Client: The target is a quinate/shikimate 5-dehydrogenase/glutamyl-tRNA reductase domain-containing protein from Actinomycetota.

Target sequence: MPLKEAVIPYLDGLTETAKELNAINCVFWDGDNLIGDNTDGDGFVNALKSQLNKSLNDKTFAIIGAGGAARSVVYSLGKNSAKQIIVVNRSKQKAEAAVQLGGSNARVGSYEDVAACDIVVNSTPLGMARTPTEALLPVPVEFLSANQTVIDLVYNPIETEFLRQAKVWVQQLSLVWEC

Starting minibinder: MVAILLGPPPDPDDPPRLRLITYDGDDVTEREIPLSELKEVLREYRRRYGRDPEERARGDERAREAAAESDDPDEIKFPFAPPGGPFDRPYDPL

Co-folded model of the target and the binder:
Amino acid sequence: MPLKEAVIPYLDGLTETAKELNAINCVFWDGDNLIGDNTDGDGFVNALKSQLNKSLNDKTFAIIGAGGAARSVVYSLGKNSAKQIIVVNRSKQKAEAAVQLGGSNARVGSYEDVAACDIVVNSTPLGMARTPTEALLPVPVEFLSANQTVIDLVYNPIETEFLRQAKVWVQQLSLVWEC
Amino acid sequence: MVAILLGPPPDPDDPPRLRLITYDGDDVTEREIPLSELKEVLREYRRRYGRDPEERARGDERAREAAAESDDPDEIKFPFAPPGGPFDRPYDPL
Repeated sequence: MPLKEAVIPYLDGLTETAKELNAINCVFWDGDNLIGDNTDGDGFVNALKSQLNKSLNDKTFAIIGAGGAARSVVYSLGKNSAKQIIVVNRSKQKAEAAVQLGGSNARVGSYEDVAACDIVVNSTPLGMARTPTEALLPVPVEFLSANQTVIDLVYNPIETEFLRQAKVWVQQLSLVWEC
Repeated sequence: MVAILLGPPPDPDDPPRLRLITYDGDDVTEREIPLSELKEVLREYRRRYGRDPEERARGDERAREAAAESDDPDEIKFPFAPPGGPFDRPYDPL
């Protein structure tokens, strides 16, 4: 059981976000009460809004993966009125669970849906340095299109194989920010 | 301060444990505690270190450096400062 979940019974309470995600990434004191929170999704959304200098209500997202990072991002994108959130994951059951966190604008999709989205996010550990999957791609780059923003939540290495190949495939790829 | 869960206990009746890594200026200490003791240990740290924002900021910088070198996705960050200090906002994961 991950620490982010296992710690919850030992806290006095959770923020609404942490309750919905059933996972925490930080704790803080509210008086004598130890409260758990999850800031992963809001951190992502706030950084993206700042980098784009725009709201997200006219943007469509393809989220690759359905684990904890994906769930946090989908939840926060839904709260921030993203126009469409498409979750692509090998496990349909996990994708459906993540979609529920994103509200009415979220749905399960396939690789074929990715090219139509404005922003493509890898939320899987694929591409992480010093793992067996370092050379693997979260989505084949032929499913990407020009003028998309490609974002990889893998932060080590800074330029994953996914980001490198996305630049080669699509000459007009937008900026990617660091975590 | 960073906490890392030590794997599931071999006996399901044993309480889960964590490794608590504390950055206090230049000092790094490590304690292994049962998860049931977490709140009291964090209360002790708040009481001892909660009033020195410069020391906390240095500890934060050390913790961020250690987290950047760590590939463990289970790390949880524990702010030491009261509201208004370097830890008065949620950690920025991205």

Consultant: All structures and binding outcomes here are computed predictions, not measurements.

Client: Binder Leu94, in a loop, touches target Leu153. True or false: L94A strengthens predicted binding.

Consultant: False; it is essentially unchanged. The pose shifts and Ala94 has no lasting contact, so touching Leu153 seems dispensable. The starting design remains the running best.

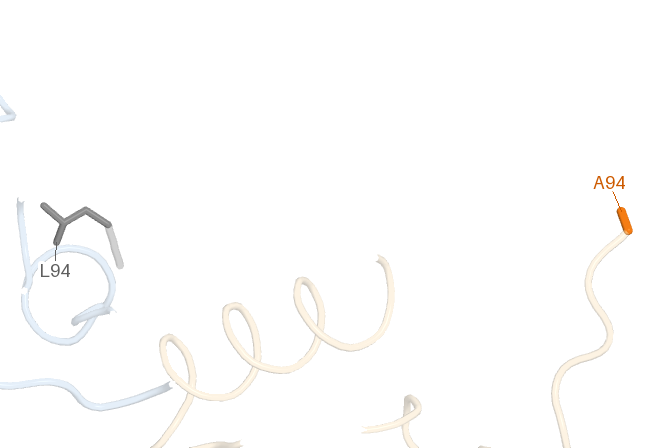
L94A, old binder overlaid on the new pose, with the old side chain gray, the new orange, and no target residues (otherwise blue) in range. Here and below, any dashes link polar atoms that lie close in one sampled model; a bond that most other predictions lack is treated as absent in the text.

Client: The binder's helical Leu42 rests on target Leu34, and its loop residue Pro79 grazes target Val27 and Phe28. Can L42V with P79T be regarded as beneficial?

Consultant: No, the pair is predicted to be detrimental. Val42 touches target Trp29 and Leu34, and Thr79 forms a backbone hydrogen bond with Val27. However, the pose shifts and binder Lys39 and Lys77 lose hydrogen bonds, which may outweigh those gains.

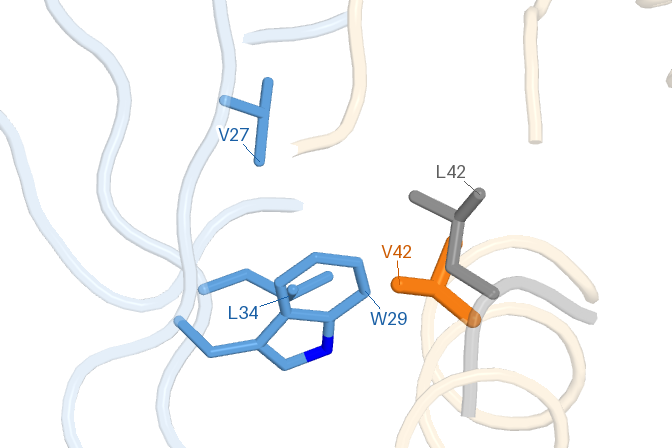
L42V beside target Val27, Trp29 and Leu34.

Client: Binder Leu38 brushes target Val7, while loop residue Ile76 nestles among target Leu3, Lys4, Val7, Ile24, Asn25 and Cys26. Is binding diminished with L38E and I76M?

Consultant: Yes, greatly, in the prediction, and no reliable pose emerges. Charge near a hydrophobic patch or a poorly fitting methionine could be responsible.

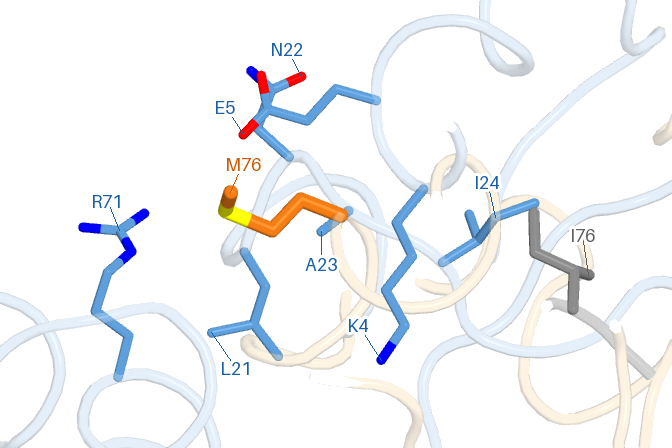
I76M overlaid on the earlier pose, near target residues including Lys4, Leu21 and Ile24.

Client: Binder Arg43, on the first helix, lies against target Trp29, and Glu75 skims target Lys4. State whether R43D with E75K is favourable or unfavourable.

Consultant: Unfavourable, as modelled, with no dependable pose. Both charge reversals might cause repulsion, Asp43 with target Asp32 and Lys75 with target Lys4.

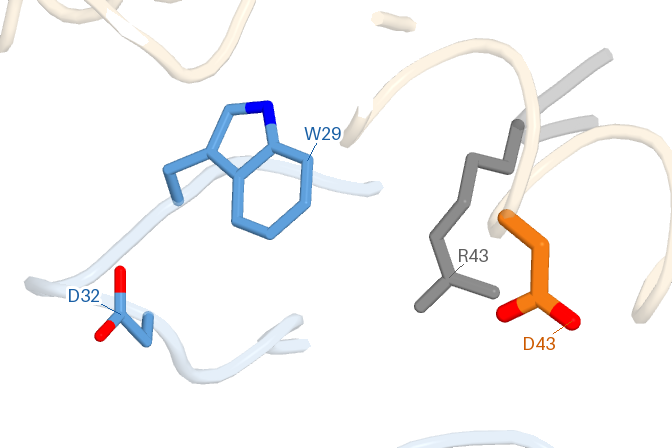
R43D beside target Trp29 and Asp32.

Client: In a binder strand, Tyr91 hardly reaches target Thr39 and Asp92 has no stable partner. What's the binding outcome of Y91W with D92T?

Consultant: A predicted improvement, making this the running best. In a shifted pose, Trp91 lies against target Gly13, Thr15, Asp30, Asn33 and Ile35, hydrogen bonding to Asp30. Thr92 pairs backbones with target Leu14 and hydrogen bonds to target Lys19. Binder Arg89 also gains salt bridges to target Asp37 and Asp42. The broad indole and strand-friendly threonine probably anchor this segment, though neither can be credited alone.

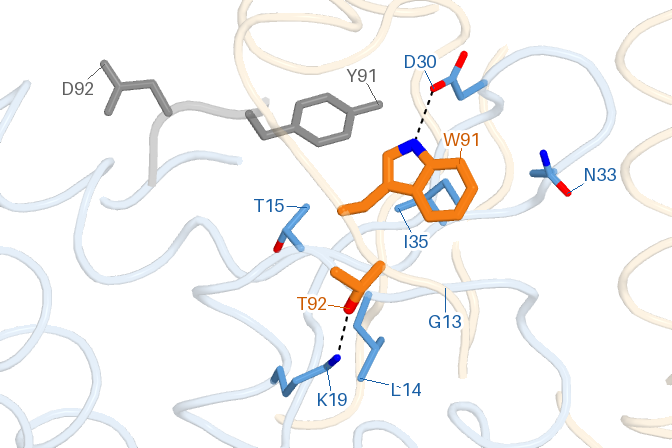
Y91W and D92T, old binder overlaid on the new pose, near target residues including Leu14, Lys19, Asp30 and Ile35.

Client: Binder Leu94 now touches target Ile8 and Leu11 through Leu14, while Ile76 still sits by target Leu3, Val7 and Ile24. Is I76N with L94I better, worse or the same as the running best?

Consultant: Far worse, by prediction. The binder sits differently, with Asn76 disengaged and Ile94 on target Val27. Losing the hydrophobic anchor at 76 is a plausible cause, although L94I may contribute.

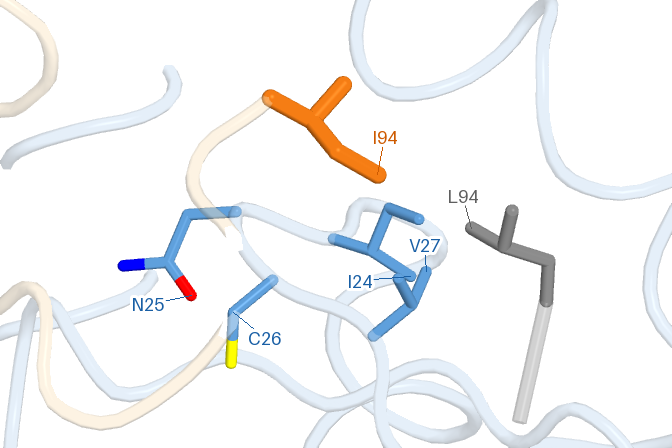
L94I, old binder overlaid on the new pose, with target Ile24 through Val27.

Client: The binder's helical Leu35 contacts target Ala6, Val7 and Tyr10; its Arg43 touches target Trp29 and now forms a salt bridge with Asp32. True or false: L35R with R43Y strengthens binding.

Consultant: False; predicted binding gets much weaker. Arg35 keeps only Tyr10 and Tyr43 only Trp29. Binder Pro8 gains target Leu3, apparently too little to replace the lost packing and salt bridge.

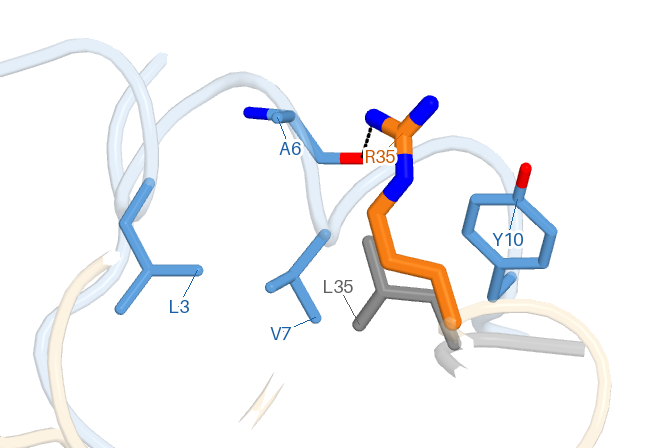
L35R beside target Leu3, Ala6, Val7 and Tyr10.

Client: The loop backbone at binder Ser70 hydrogen bonds to target Tyr155. Can S70D be regarded as beneficial?

Consultant: No, it is modelled as detrimental. Asp70 makes no persistent contact, and the pose changes. Since the lost bond used the backbone, aspartate may act by reshaping the loop.

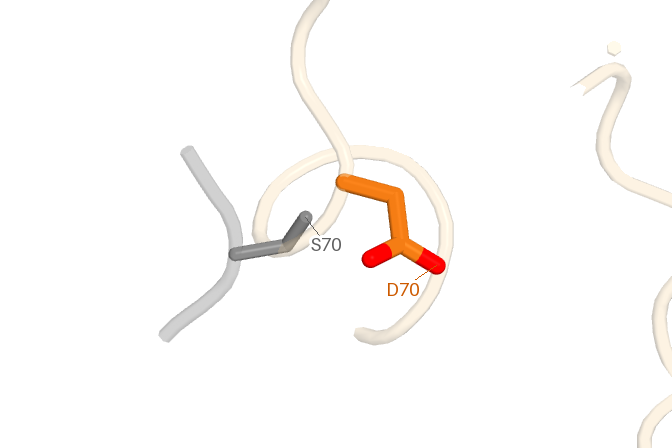
S70D, old binder overlaid on the new pose, with no target residue in range.

Client: Binder Leu42 now touches target Trp29 and Leu34, and loop residue Asp74 meets target Leu3. Is binding diminished with L42A and D74A?

Consultant: Yes, predicted binding is diminished. Ala42 keeps only Trp29, Ala74 scarcely reaches the target, and binder Arg43 loses its salt bridge. Either alanine may be too short for its site.

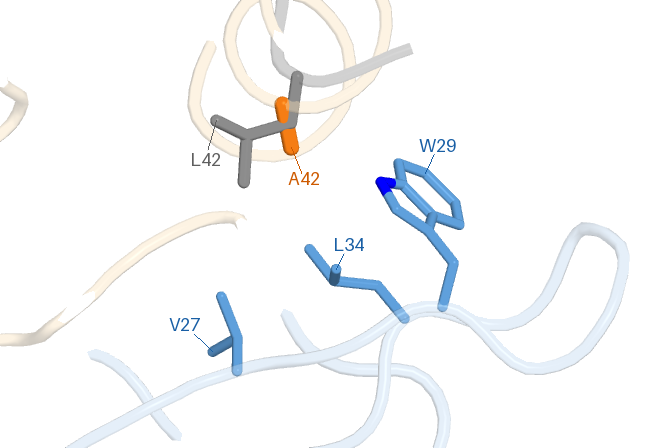
L42A beside target Val27, Trp29 and Leu34.

Client: For that same leucine against target Trp29 and Leu34, state whether L42E alone is favourable or unfavourable.

Consultant: Strongly unfavourable, with no credible pose predicted. This hydrophobic patch probably cannot compensate a carboxylate for the water it sheds on burial.

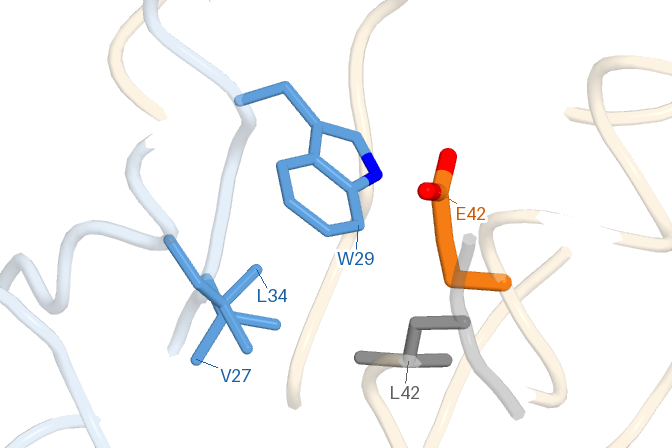
L42E overlaid on the earlier pose, with target Val27, Trp29 and Leu34.

Client: The binder's helical Arg46 touches target Trp29, hydrogen bonds to Gly31 and pairs with Asp32. Its Trp91 covers the patch around target Asp30. What's the outcome of R46N with W91Y?

Consultant: A reduction in predicted binding. Asn46 retains only Trp29. Tyr91 keeps the Asp30 hydrogen bond but loses target Gly13 and Asn33. The smaller ring may matter, though this variant does not isolate it.

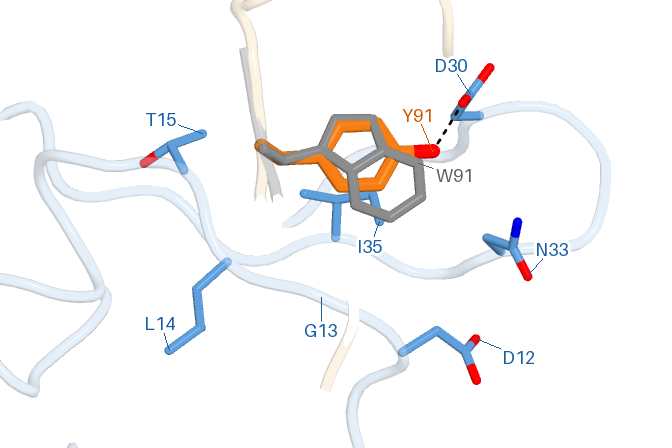
W91Y near target residues including Gly13, Thr15, Asp30, Asn33 and Ile35.

Client: R46Q alone replaces that arginine beside target Trp29, Gly31 and Asp32. Is it better, worse or the same?

Consultant: Better, as computed, and it becomes the running best. Gln46 keeps only Trp29, but binder Arg43 takes over the bond to Gly31's backbone, and binder Pro8 and Leu18 reach target Leu3. These adjustments may explain the gain; a positive charge at 46 seems unnecessary.

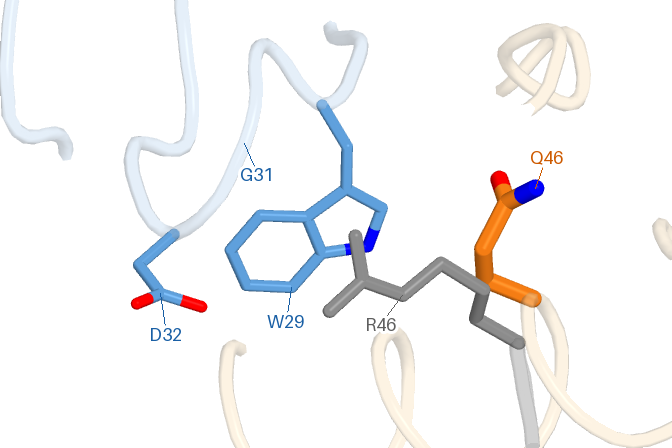
R46Q beside target Trp29, Gly31 and Asp32.

Client: Binder Asp74 now touches target Pro2 and Leu3 and hydrogen bonds to the backbone of Leu3 and Lys4. True or false: D74W strengthens binding.

Consultant: False; modelled binding gets weaker. Trp74 still touches Pro2 and Leu3, but the hydrogen bonds disappear. Aspartate probably caps the start of the target helix by accepting bonds from exposed amides, which tryptophan cannot do.

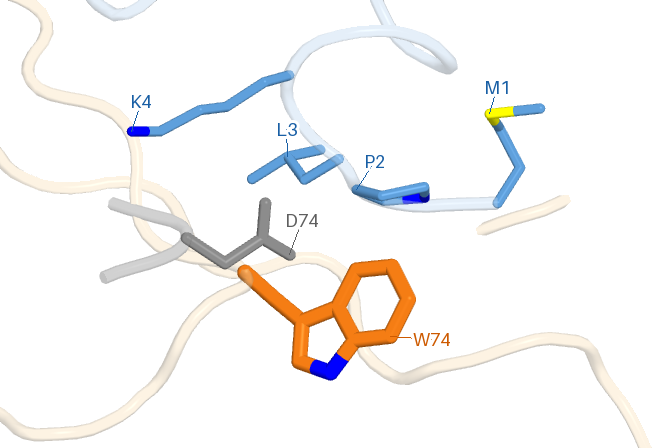
D74W beside target Met1 through Lys4.

Client: The binder's helical Glu40 has no regular target partner. Its loop residue Lys77 pairs backbones with target Asn25 and Val27 and touches Cys26 and Cys179. Can E40D with K77R be regarded as beneficial?

Consultant: Yes, it is predicted to be beneficial, and both substitutions join the running best. Arg77 keeps the backbone bonds and Cys26, loses Cys179 and adds a hydrogen bond to target Thr39. Arginine's reach may explain the gain, though Asp40, still without a partner, could help indirectly.

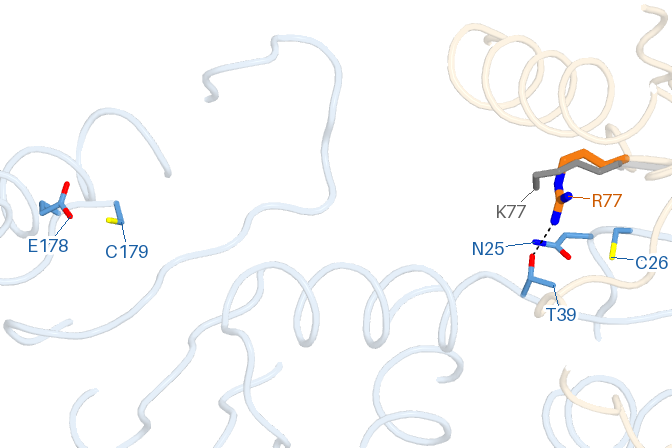
K77R near target residues including Asn25, Cys26, Thr39 and Cys179.

Client: Binder strand residues Glu30 and Arg31 make no sustained target contact. Is binding diminished with E30V and R31E?

Consultant: Yes, predicted binding falls sharply. Neither new residue engages the target, so their contacts don't explain it. The pose shifts and binder Leu18, Arg43 and Ala68 lose interactions, perhaps because the binder's own fold is disturbed.

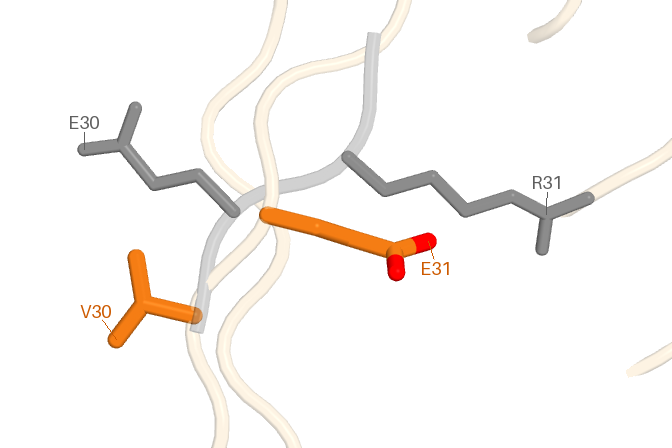
E30V and R31E, with no target residue in range.

Client: In the binder's loops, Arg51 has no settled target contact and Pro79 grazes target Cys26, Val27 and Phe28. State whether R51D with P79N is favourable or unfavourable.

Consultant: Neither; the prediction looks neutral, so the running best stands. Asn79 gains a backbone bond with Val27, while binder Ala68 loses one to target Tyr155. These may cancel out.

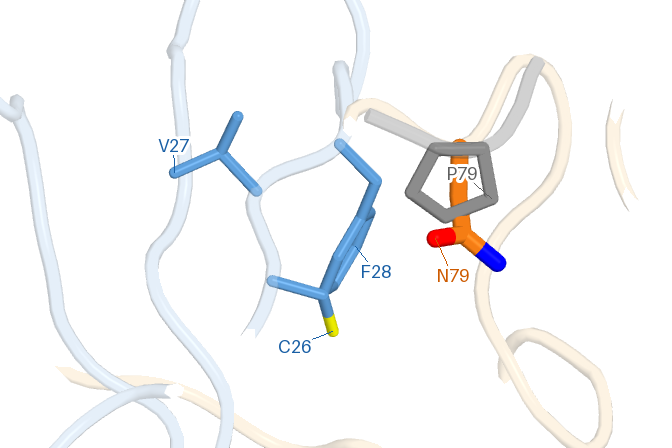
P79N beside target Cys26, Val27 and Phe28.

Client: Binder Glu75 skims target Lys4 and Asn25, while Ile76 contacts target Leu3, Lys4, Val7 and Ile24 through Val27. What's the outcome of E75W with I76E?

Consultant: A large predicted reduction. In a different pose, Trp75 finds no stable partner and Glu76 keeps only Leu3 and Lys4. Charge likely suits this largely hydrophobic site poorly, although every substitution of Ile76 comes paired with another.

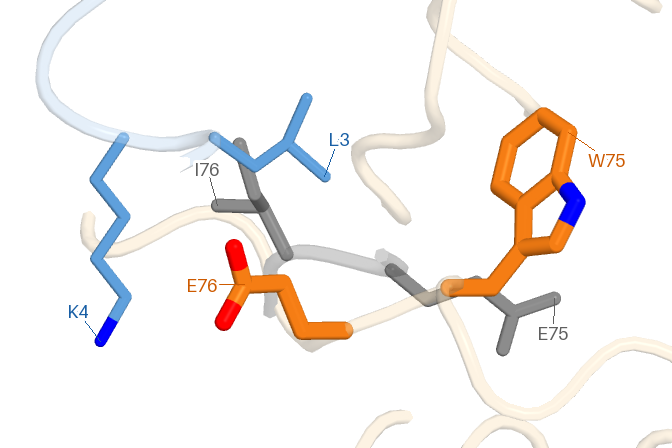
I76E and E75W, old binder overlaid on the new pose, with target Leu3 and Lys4.

Client: Which design is best overall?

Consultant: The one carrying E40D, R46Q, K77R, Y91W and D92T. It is predicted to bind far better than the start, with a confidently modelled interface.

Final sequence: MVAILLGPPPDPDDPPRLRLITYDGDDVTEREIPLSELKDVLREYQRRYGRDPEERARGDERAREAAAESDDPDEIRFPFAPPGGPFDRPWTPL

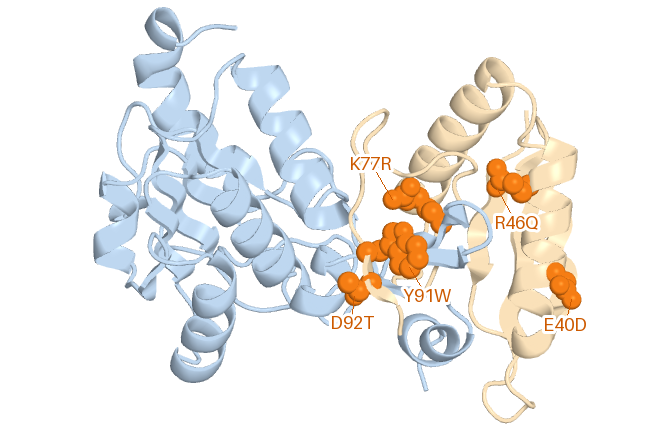
The final complex, target pale blue and binder pale orange, with side chains that differ from the start as orange spheres.

Client: What does this target want from a binder?

Consultant: The predictions favour three anchors. On the binder's first helix, hydrophobic Leu35 and Leu42 cover target Val7, Tyr10, Trp29 and Leu34. Positive Lys39 and Arg43 pair with target Asp12 and Asp32, and neutral glutamine suits position 46.

In the binder's loop, they favour a hydrogen bond acceptor at 74, branched, hydrophobic isoleucine at 76, and Arg77 reaching target Thr39, kept together with Asp40.

Near the binder's tail, they favour positive Arg89 beside target Asp37 and Asp42, a broad aromatic at 91 together with Thr92, and Leu94 against target Ile8 and Leu11.

They disfavour charge at the hydrophobic anchors, bulk in place of Asp74's hydrogen bonds, and aspartate at 70. Even binder Glu30 and Arg31, away from the interface, appear best left alone.